The binder covered a patch on an ADF-H domain-containing protein from Pyronemataceae, formed by a helix near the start of the target chain, the loop following it and a neighbouring strand. Acidic and hydrophobic side chains lay close together on this surface.

Target sequence: MSSSGVTLPLSQEALEALSLMRAGGFVNLVQLAINMEKETIELAGASTSAIRDFTHVIADDSPRFSFFVFKRELPDVPVFIYTCPPDSKIKEKMLYASCRASVVAQVEQECGLRISRKLEATNPEEIGEAQLIEELHPKKIEKVSFARPKRPGRR

Starting sequence of the 86-residue minibinder: QKESEEEFKRLARIAFLVLILLKNMPDIKEERIEKELIEKFGLTKEKAKFLIKLALKIIKGGFKDPDDAYKKFAKKIRKAFFKKNQ

The predicted pose of the binder on its target:
């Protein structure tokens, strides 16, 4: 029996912040946190942050679900970032991990965001600008023109 | 009626978002927030200015927690744009 995901509701304030970000507004970083007592996912921050600085804006003393839009060119595409400091309480670590998939699903369904990249780190500062740039530009691999799958056995 | 109640709830949530933006970005100009509220949320200029002013007032006056702030937003928004029965 594998653990299935846990779904906690997003607060209305969180939905409004994500909707502003979806609409192409000036907000490009939204941080969410679980309220352990209310069992809801709440808005922890909303800001305009540069790619060089945003990792210093993400809280590093407790877990966060963060959504970040890197505005270099088009289209703007949200990146999901899950951070979980190593000294977080076991109960928090487990609940955040359990909610991770459903948070992304809710954001995509309720706010119409299309999450193109998902990153995980124990410390926000581990996410480097170069790493993020590479994650935001999918490689132009000749895959669409194909390297063919080698052998059929996969049918 | 039901449509008014949904718009009221929406305005209160937007006011909350404005409060968070002002706290997170203290140097941001109010005109920029106003423009975004009009363009991205479809608010009238009157409503956008009112929500920004209200958020600033709540920040200056203080609030205990998000529920307290929401209650203050709701009271003022209802009085300003909705009904005054009761």
């Amino acid at each position: 029996m594998s653990s299935s995901g846990v779904t906690l509701p997003l607060s209305q304030e969180a939905l409004e912040a994500l909707s502003l970000m979806r609409a192409g507004g000036f907000v490009n970083l939204v941080q969410l946190a679980i309220n352990m007592e209310k069992e809801t996912i709440e808005l922890a921050g909303a800001s305009t942050s540069a790619i060089r600085d945003f990792t210093h804006v993400i809280a590093d003393d407790s877990p966060r679900f963060s959504f970040f839009v890197f505005k270099r060119e088009l289209p703007d595409v949200p990146v999901f970032i899950y951070t979980c400091p190593p000294d977080s309480k076991i109960k928090e670590k487990m609940l955040y991990a359990s909610c991770r998939a459903s948070v992304v699903a809710q954001v995509e369904q309720e706010c119409g965001l299309r999450i193109s990249r998902k990153l995980e780190a124990t410390n926000p500062e581990e996410i480097g600008e170069a790493q993020l740039i590479e994650e935001l530009h999918p490689k132009k691999i000749e895959k669409v023109s194909f390297a063919r799958p080698k052998r059929p056995g996969r049918r | 009626q039901k449509e008014s109640e949904e718009e009221f709830k929406r305005l209160a949530r937007i006011a909350f978002l404005v409060l968070i933006l002002l706290k997170n970005m203290p140097d941001i100009k109010e005109e920029r927030i106003e423009k975004e509220l009009i363009e991205k949320f479809g608010l009238t200029k009157e409503k956008a200015k009112f929500l920004i002013k209200l958020a600033l007032k709540i920040i200056k006056g203080g609030f205990k927690d998000p529920d307290d702030a929401y209650k203050k937003f709701a009271k003022k928004i209802r009085k300003a744009f909705f009904k005054k029965n009761q």

All structures and effects on binding described here were computed by a predictive model, and none was measured in the laboratory. In each round, edits were made to the parent sequence, meaning the best design up to that point.

## Round 1: L21Y

The edit L21Y, in the binder's first helix, lowered computed binding. It exchanged a branched aliphatic side chain for a larger aromatic one bearing a hydroxyl group. Neither the starting design nor the variant could be placed reliably on the target, so no particular contact could account for the difference. The starting design remained the parent sequence.

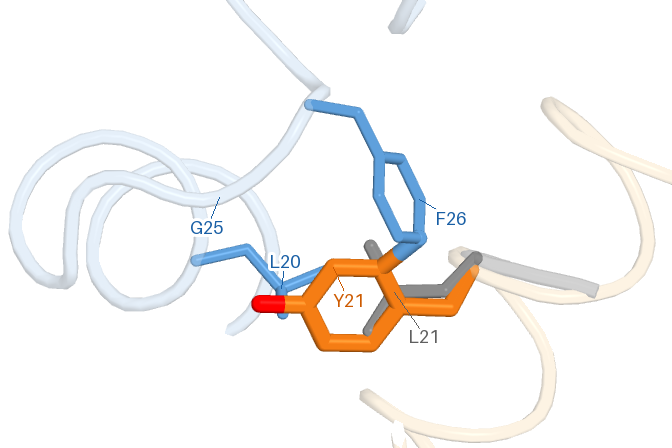
L21Y is shown with the old binder laid onto the new pose, the old side chain in gray, the new one in orange and target residues L20, G25 and F26 in blue. Here and below, any dashes link polar atoms that lie close in one sampled model; the description keeps to bonds found in a majority of the models.

## Round 2: F16Y/F41K

With F16Y/F41K, the modelled interaction became much stronger, and the previously unsettled binder took up a defined position. Binder Y16, in the first helix, rested against target E13. Binder K41, in the second helix, formed a salt bridge with target E16, hydrogen-bonded to the backbone of that residue and to target S19, and lay against target L20.

Lysine appeared well suited to this spot, since its charged tip could engage the polar groups while its hydrocarbon stem covered the leucine. Because the edits arrived together, however, the gain could not be assigned to either alone. Both were carried forward.

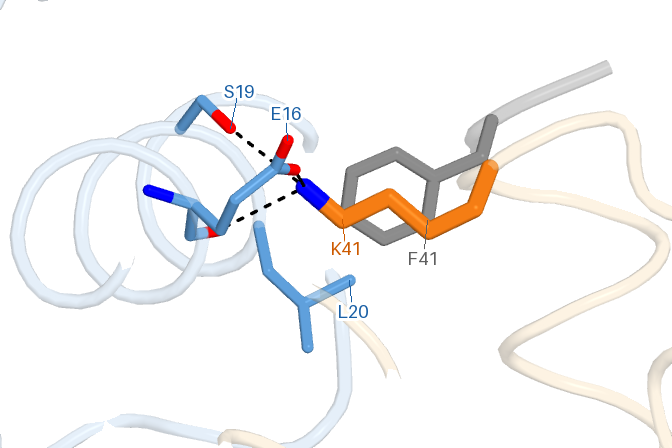
The binder edit F41K is shown with target residues E16, S19 and L20.

## Round 3: N24Q

N24Q left computed binding essentially unchanged. At the end of the first helix, binder N24 had touched target A46 and hydrogen-bonded to its backbone. Glutamine preserved that bond, while its longer side chain lay against target G45 and S47 instead. Either amide seemed able to serve the strand backbone, with no evident benefit from the extra reach. The parent sequence kept N24.

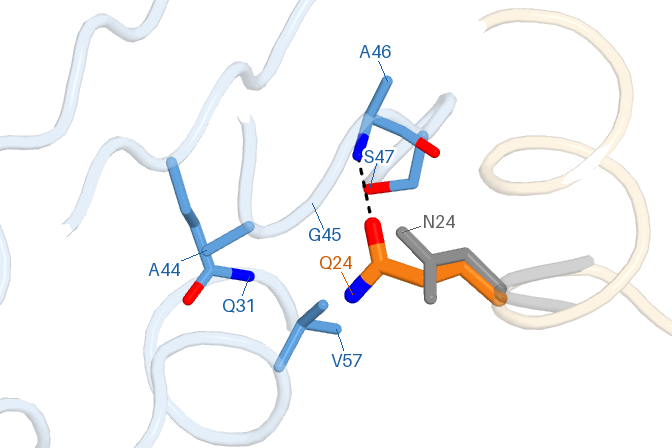
N24Q appears beside target residues A44, G45, A46 and S47, with Q31 and V57 of the target also drawn.

## Round 4: R13N/K41Y

The pair R13N/K41Y was expected to reduce affinity greatly. In the parent sequence, R13 of the binder's first helix lay against target Q12 and E16, and both it and binder K41 formed salt bridges with that glutamate. K41 also engaged target S19 and L20. With neutral residues at both positions, the binder no longer had a dependable placement.

Loss of positive charge around target E16 was a plausible cause, although the separate cost of each edit was unknown. Neither was retained.

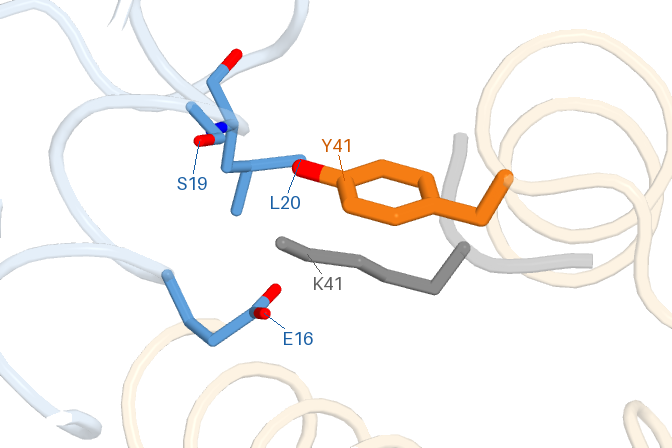
The K41Y edit is drawn among target residues E16, S19 and L20.

## Round 5: E36S

Computed binding fell sharply with E36S. From the second helix, binder E36 had contacted target L20, G25 and F26 and made a hydrogen bond to the F26 backbone. The serine variant yielded no trustworthy arrangement of the two proteins. Serine can form hydrogen bonds too, but it was probably too short to reach the target loop as glutamate had. E36 stayed in the parent sequence.

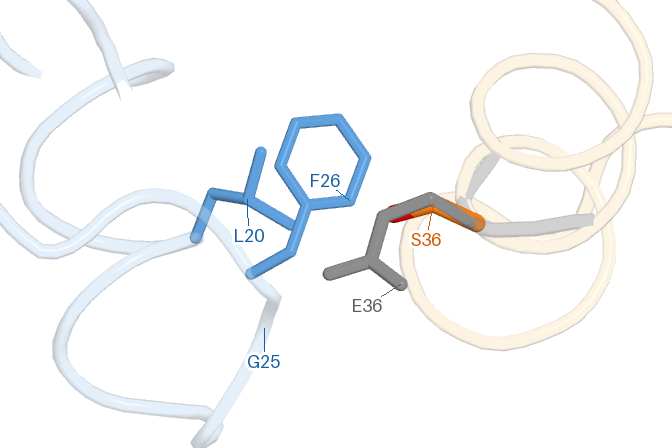
E36S is shown near target L20, G25 and F26, with the variant laid onto the earlier design's pose.

## Round 6: R10N

R10N made the modelled interaction much weaker and left the binder's position uncertain. Binder R10, in the first helix, had only grazed target E16, so its direct contacts did not explain a loss of this size. The arginine may have offered longer-range attraction to the acidic target helix, or asparagine, which is generally unfavorable within helices, may have unsettled the binder. The edit was dropped.

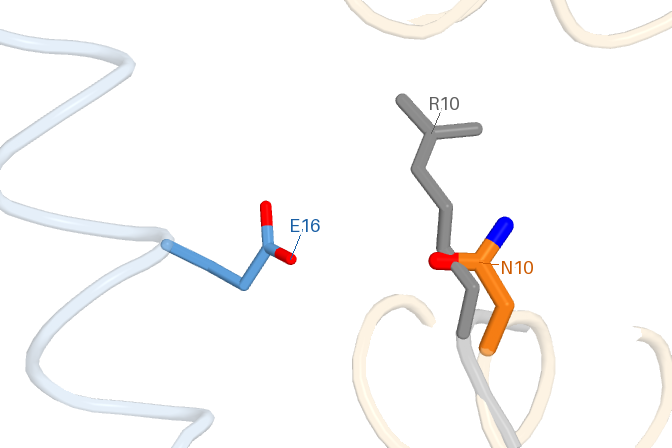
Binder edit R10N is pictured with target E16.

## Round 7: L17G

A large reduction in affinity was predicted for L17G. Binder L17 had projected from the first helix onto target E16 and A17, and without it no convincing complex emerged. Glycine has no side chain to fill that space and also makes a helix more flexible. Either effect could have contributed, and the parent sequence retained its leucine.

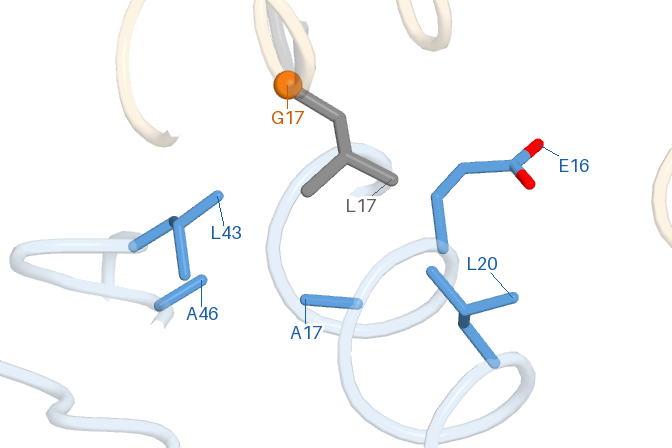
The L17G variant is overlaid on the earlier design's pose, alongside target E16, A17, L20, L43 and A46.

## Round 8: I14L

I14L was expected to enhance affinity. Isoleucine at this first-helix position had made only marginal contact with target E16, whereas leucine settled against it. Elsewhere, Y70 in the binder's fourth helix gained a hydrogen bond and close contact with target E13.

The two side chains are the same size, but leucine branches farther from the backbone and is generally more comfortable in a helix. That difference in shape may have let the binder seat more closely, including at sites away from the edit. L14 became part of the parent sequence.

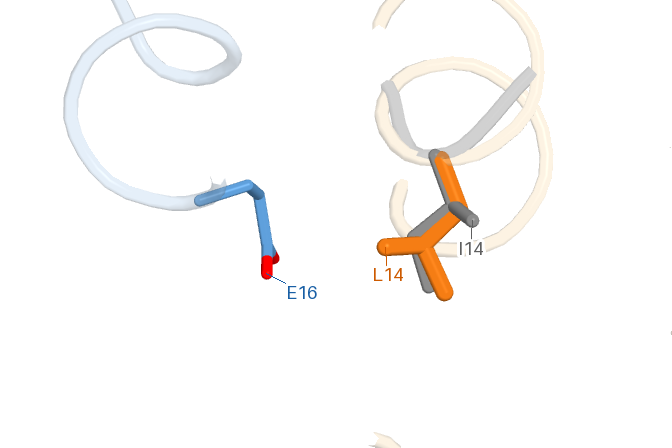
The edit I14L is shown next to target E16.

## Round 9: E36Y

The modelled interaction weakened markedly with E36Y. Binder Y36 lay against target L20 and F26, but lacked the glutamate's contact with target G25 and its hydrogen bond to the F26 backbone. Binder R13 and L14 also lost their packing against target E16, as did binder K40 against target L20.

Together with round 5, this suggested that neither a small polar residue nor a bulky aromatic one could reproduce the way glutamate met the loop backbone. E36 was again kept.

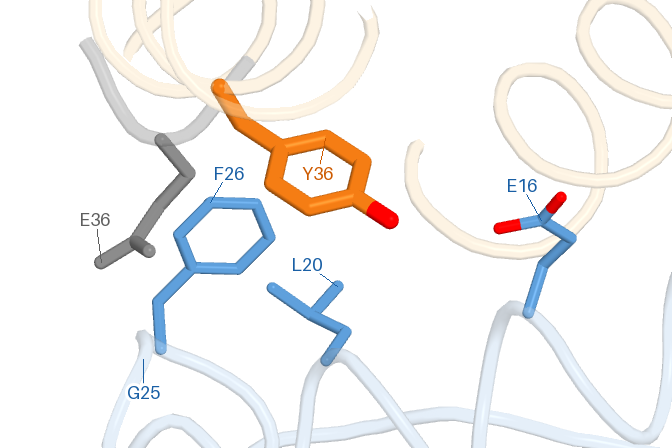
E36Y is drawn with target residues E16, L20, G25 and F26.

## Round 10: R13Y/I33M

After R13Y/I33M, computed binding went down steeply, and the binder could not be positioned with any certainty. Binder R13 had supplied a salt bridge to target E16 and contact with target Q12, while binder I33, in the second helix, had only brushed target F26.

As in round 4, removal of the arginine's charge was a reasonable explanation. R13 was never edited alone, however, and methionine might have disturbed the binder's own packing. Both edits were discarded.

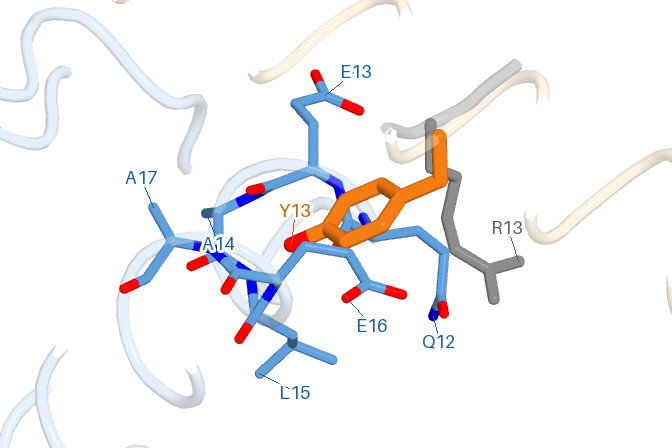
R13Y is shown along target residues Q12 to A17, with the variant superimposed on the earlier design's pose.

## Round 11: N24Q

N24Q, now made in the parent sequence containing L14, was expected to leave affinity about the same. Binder Q24 again held the hydrogen bond to the backbone of target A46 and shifted its packing to target G45 and S47. The repeat supported the view that this position tolerated either length of amide. The edit was not adopted.

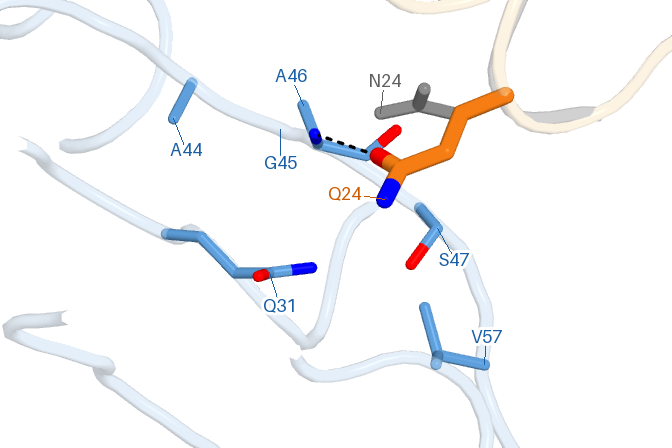
The N24Q edit is pictured with target Q31, A44 to S47, and V57.

## Round 12: R32I

The modelled interaction held roughly steady with R32I. Binder R32, in the second helix, had leaned against target F26, and isoleucine did likewise. The contact therefore probably depended on nonpolar surface, which both side chains could provide, more than on positive charge. With no clear gain, the parent sequence kept R32.

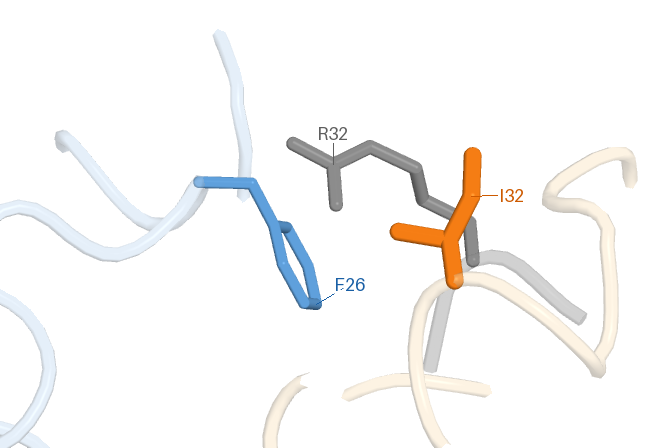
R32I appears beside target F26.

## Round 13: V18A

V18A brought a large drop in computed binding. Neither valine nor alanine at this first-helix position made a persistent contact with the target, and binder Y16 even gained contact with target L43. The interface contacts thus did not explain the loss. One possibility was that valine supported the packing of the binder's helices, and that the smaller alanine left a gap. V18 was retained.

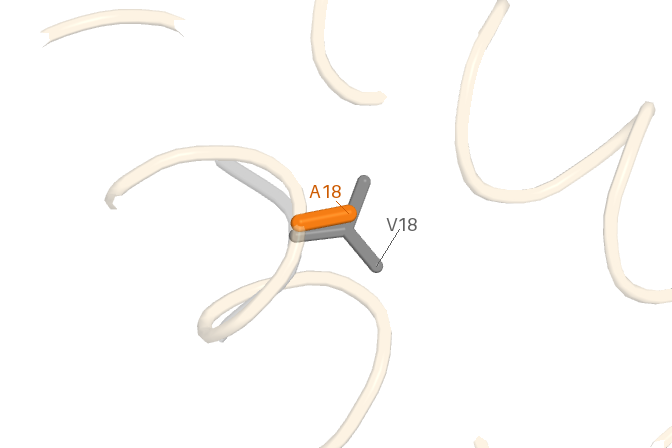
V18A is shown within the binder, with no target residue near enough to be drawn.

## Round 14: L21K

L21K was expected to reduce affinity severely. Binder L21 had rested against target F26 and A46, spanning the loop and the strand, whereas the lysine variant found no well-defined binding position. Placing a charge on this hydrophobic patch was probably costly. Tyrosine had also lowered computed binding in round 1, though without a reliable structure, so both results were consistent with a preference for a compact nonpolar side chain. L21 remained.

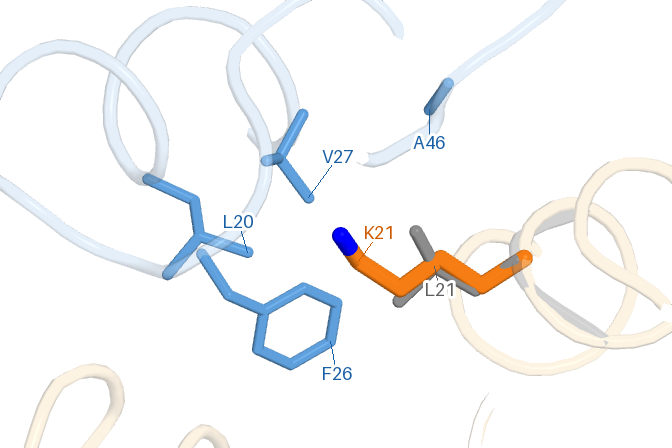
The L21K variant is laid onto the earlier design's pose, near target L20, F26, V27 and A46.

## Round 15: P66R

Computed binding went up with P66R. In the binder's fourth helix, proline had scarcely reached target E42. Arginine lay against that residue and formed a salt bridge with target E13. It also came close to the positive charge of target K38, but the new attraction and packing apparently outweighed any repulsion. R66 was carried forward.

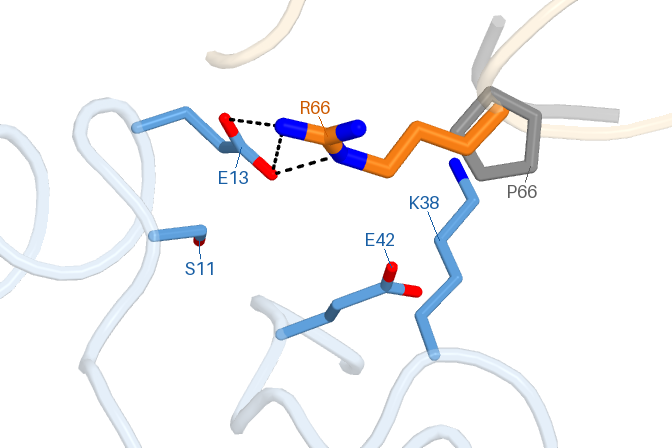
P66R is shown among target residues S11, E13, K38 and E42.

## The resulting design and the target's preferences

The best design was the product of round 15 and carried I14L/F16Y/F41K/P66R. Its modelled interaction was much stronger than that of the starting design, and its interface was predicted with confidence.

Final sequence: QKESEEEFKRLARLAYLVLILLKNMPDIKEERIEKELIEKKGLTKEKAKFLIKLALKIIKGGFKDRDDAYKKFAKKIRKAFFKKNQ

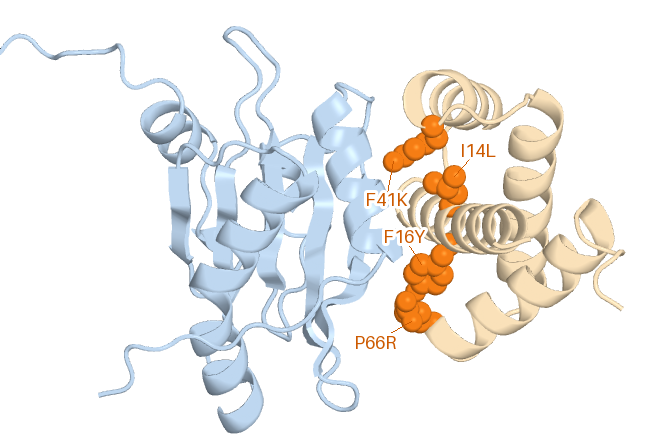
The whole final complex is shown with the target in pale blue, the binder in pale orange and the side chains that differ from the start as orange spheres.

The predictions favored long, positively charged side chains around the glutamates of the target helix. Binder R13 and K41 paired with target E16, while binder R66 paired with target E13, which also contacted binder Y16 and hydrogen-bonded to binder Y70. Nearby, the charges were reversed, with binder D67 forming a salt bridge to target K38.

Beside these charged pairs, the favored surface was aliphatic. Binder L14 and L17 lay on the target helix, binder I20 covered the strand at target L43, G45 and A46, and binder L21, M25 and I28 gathered around target F26. The target backbone was best served, among the residues tried, by glutamate at binder position 36 for the loop and by either amide at position 24 for the strand. Binder position 32 accepted arginine or isoleucine.

The predictions argued against removing the side chain of binder L17, putting lysine or tyrosine at position 21, or replacing E36 with serine or tyrosine. They also disfavored designs lacking the charges of binder R13 or K41, although that evidence came only from paired edits. Finally, they favored keeping binder R10 and V18, whose replacement was computed to be very costly despite their having little or no contact with the target.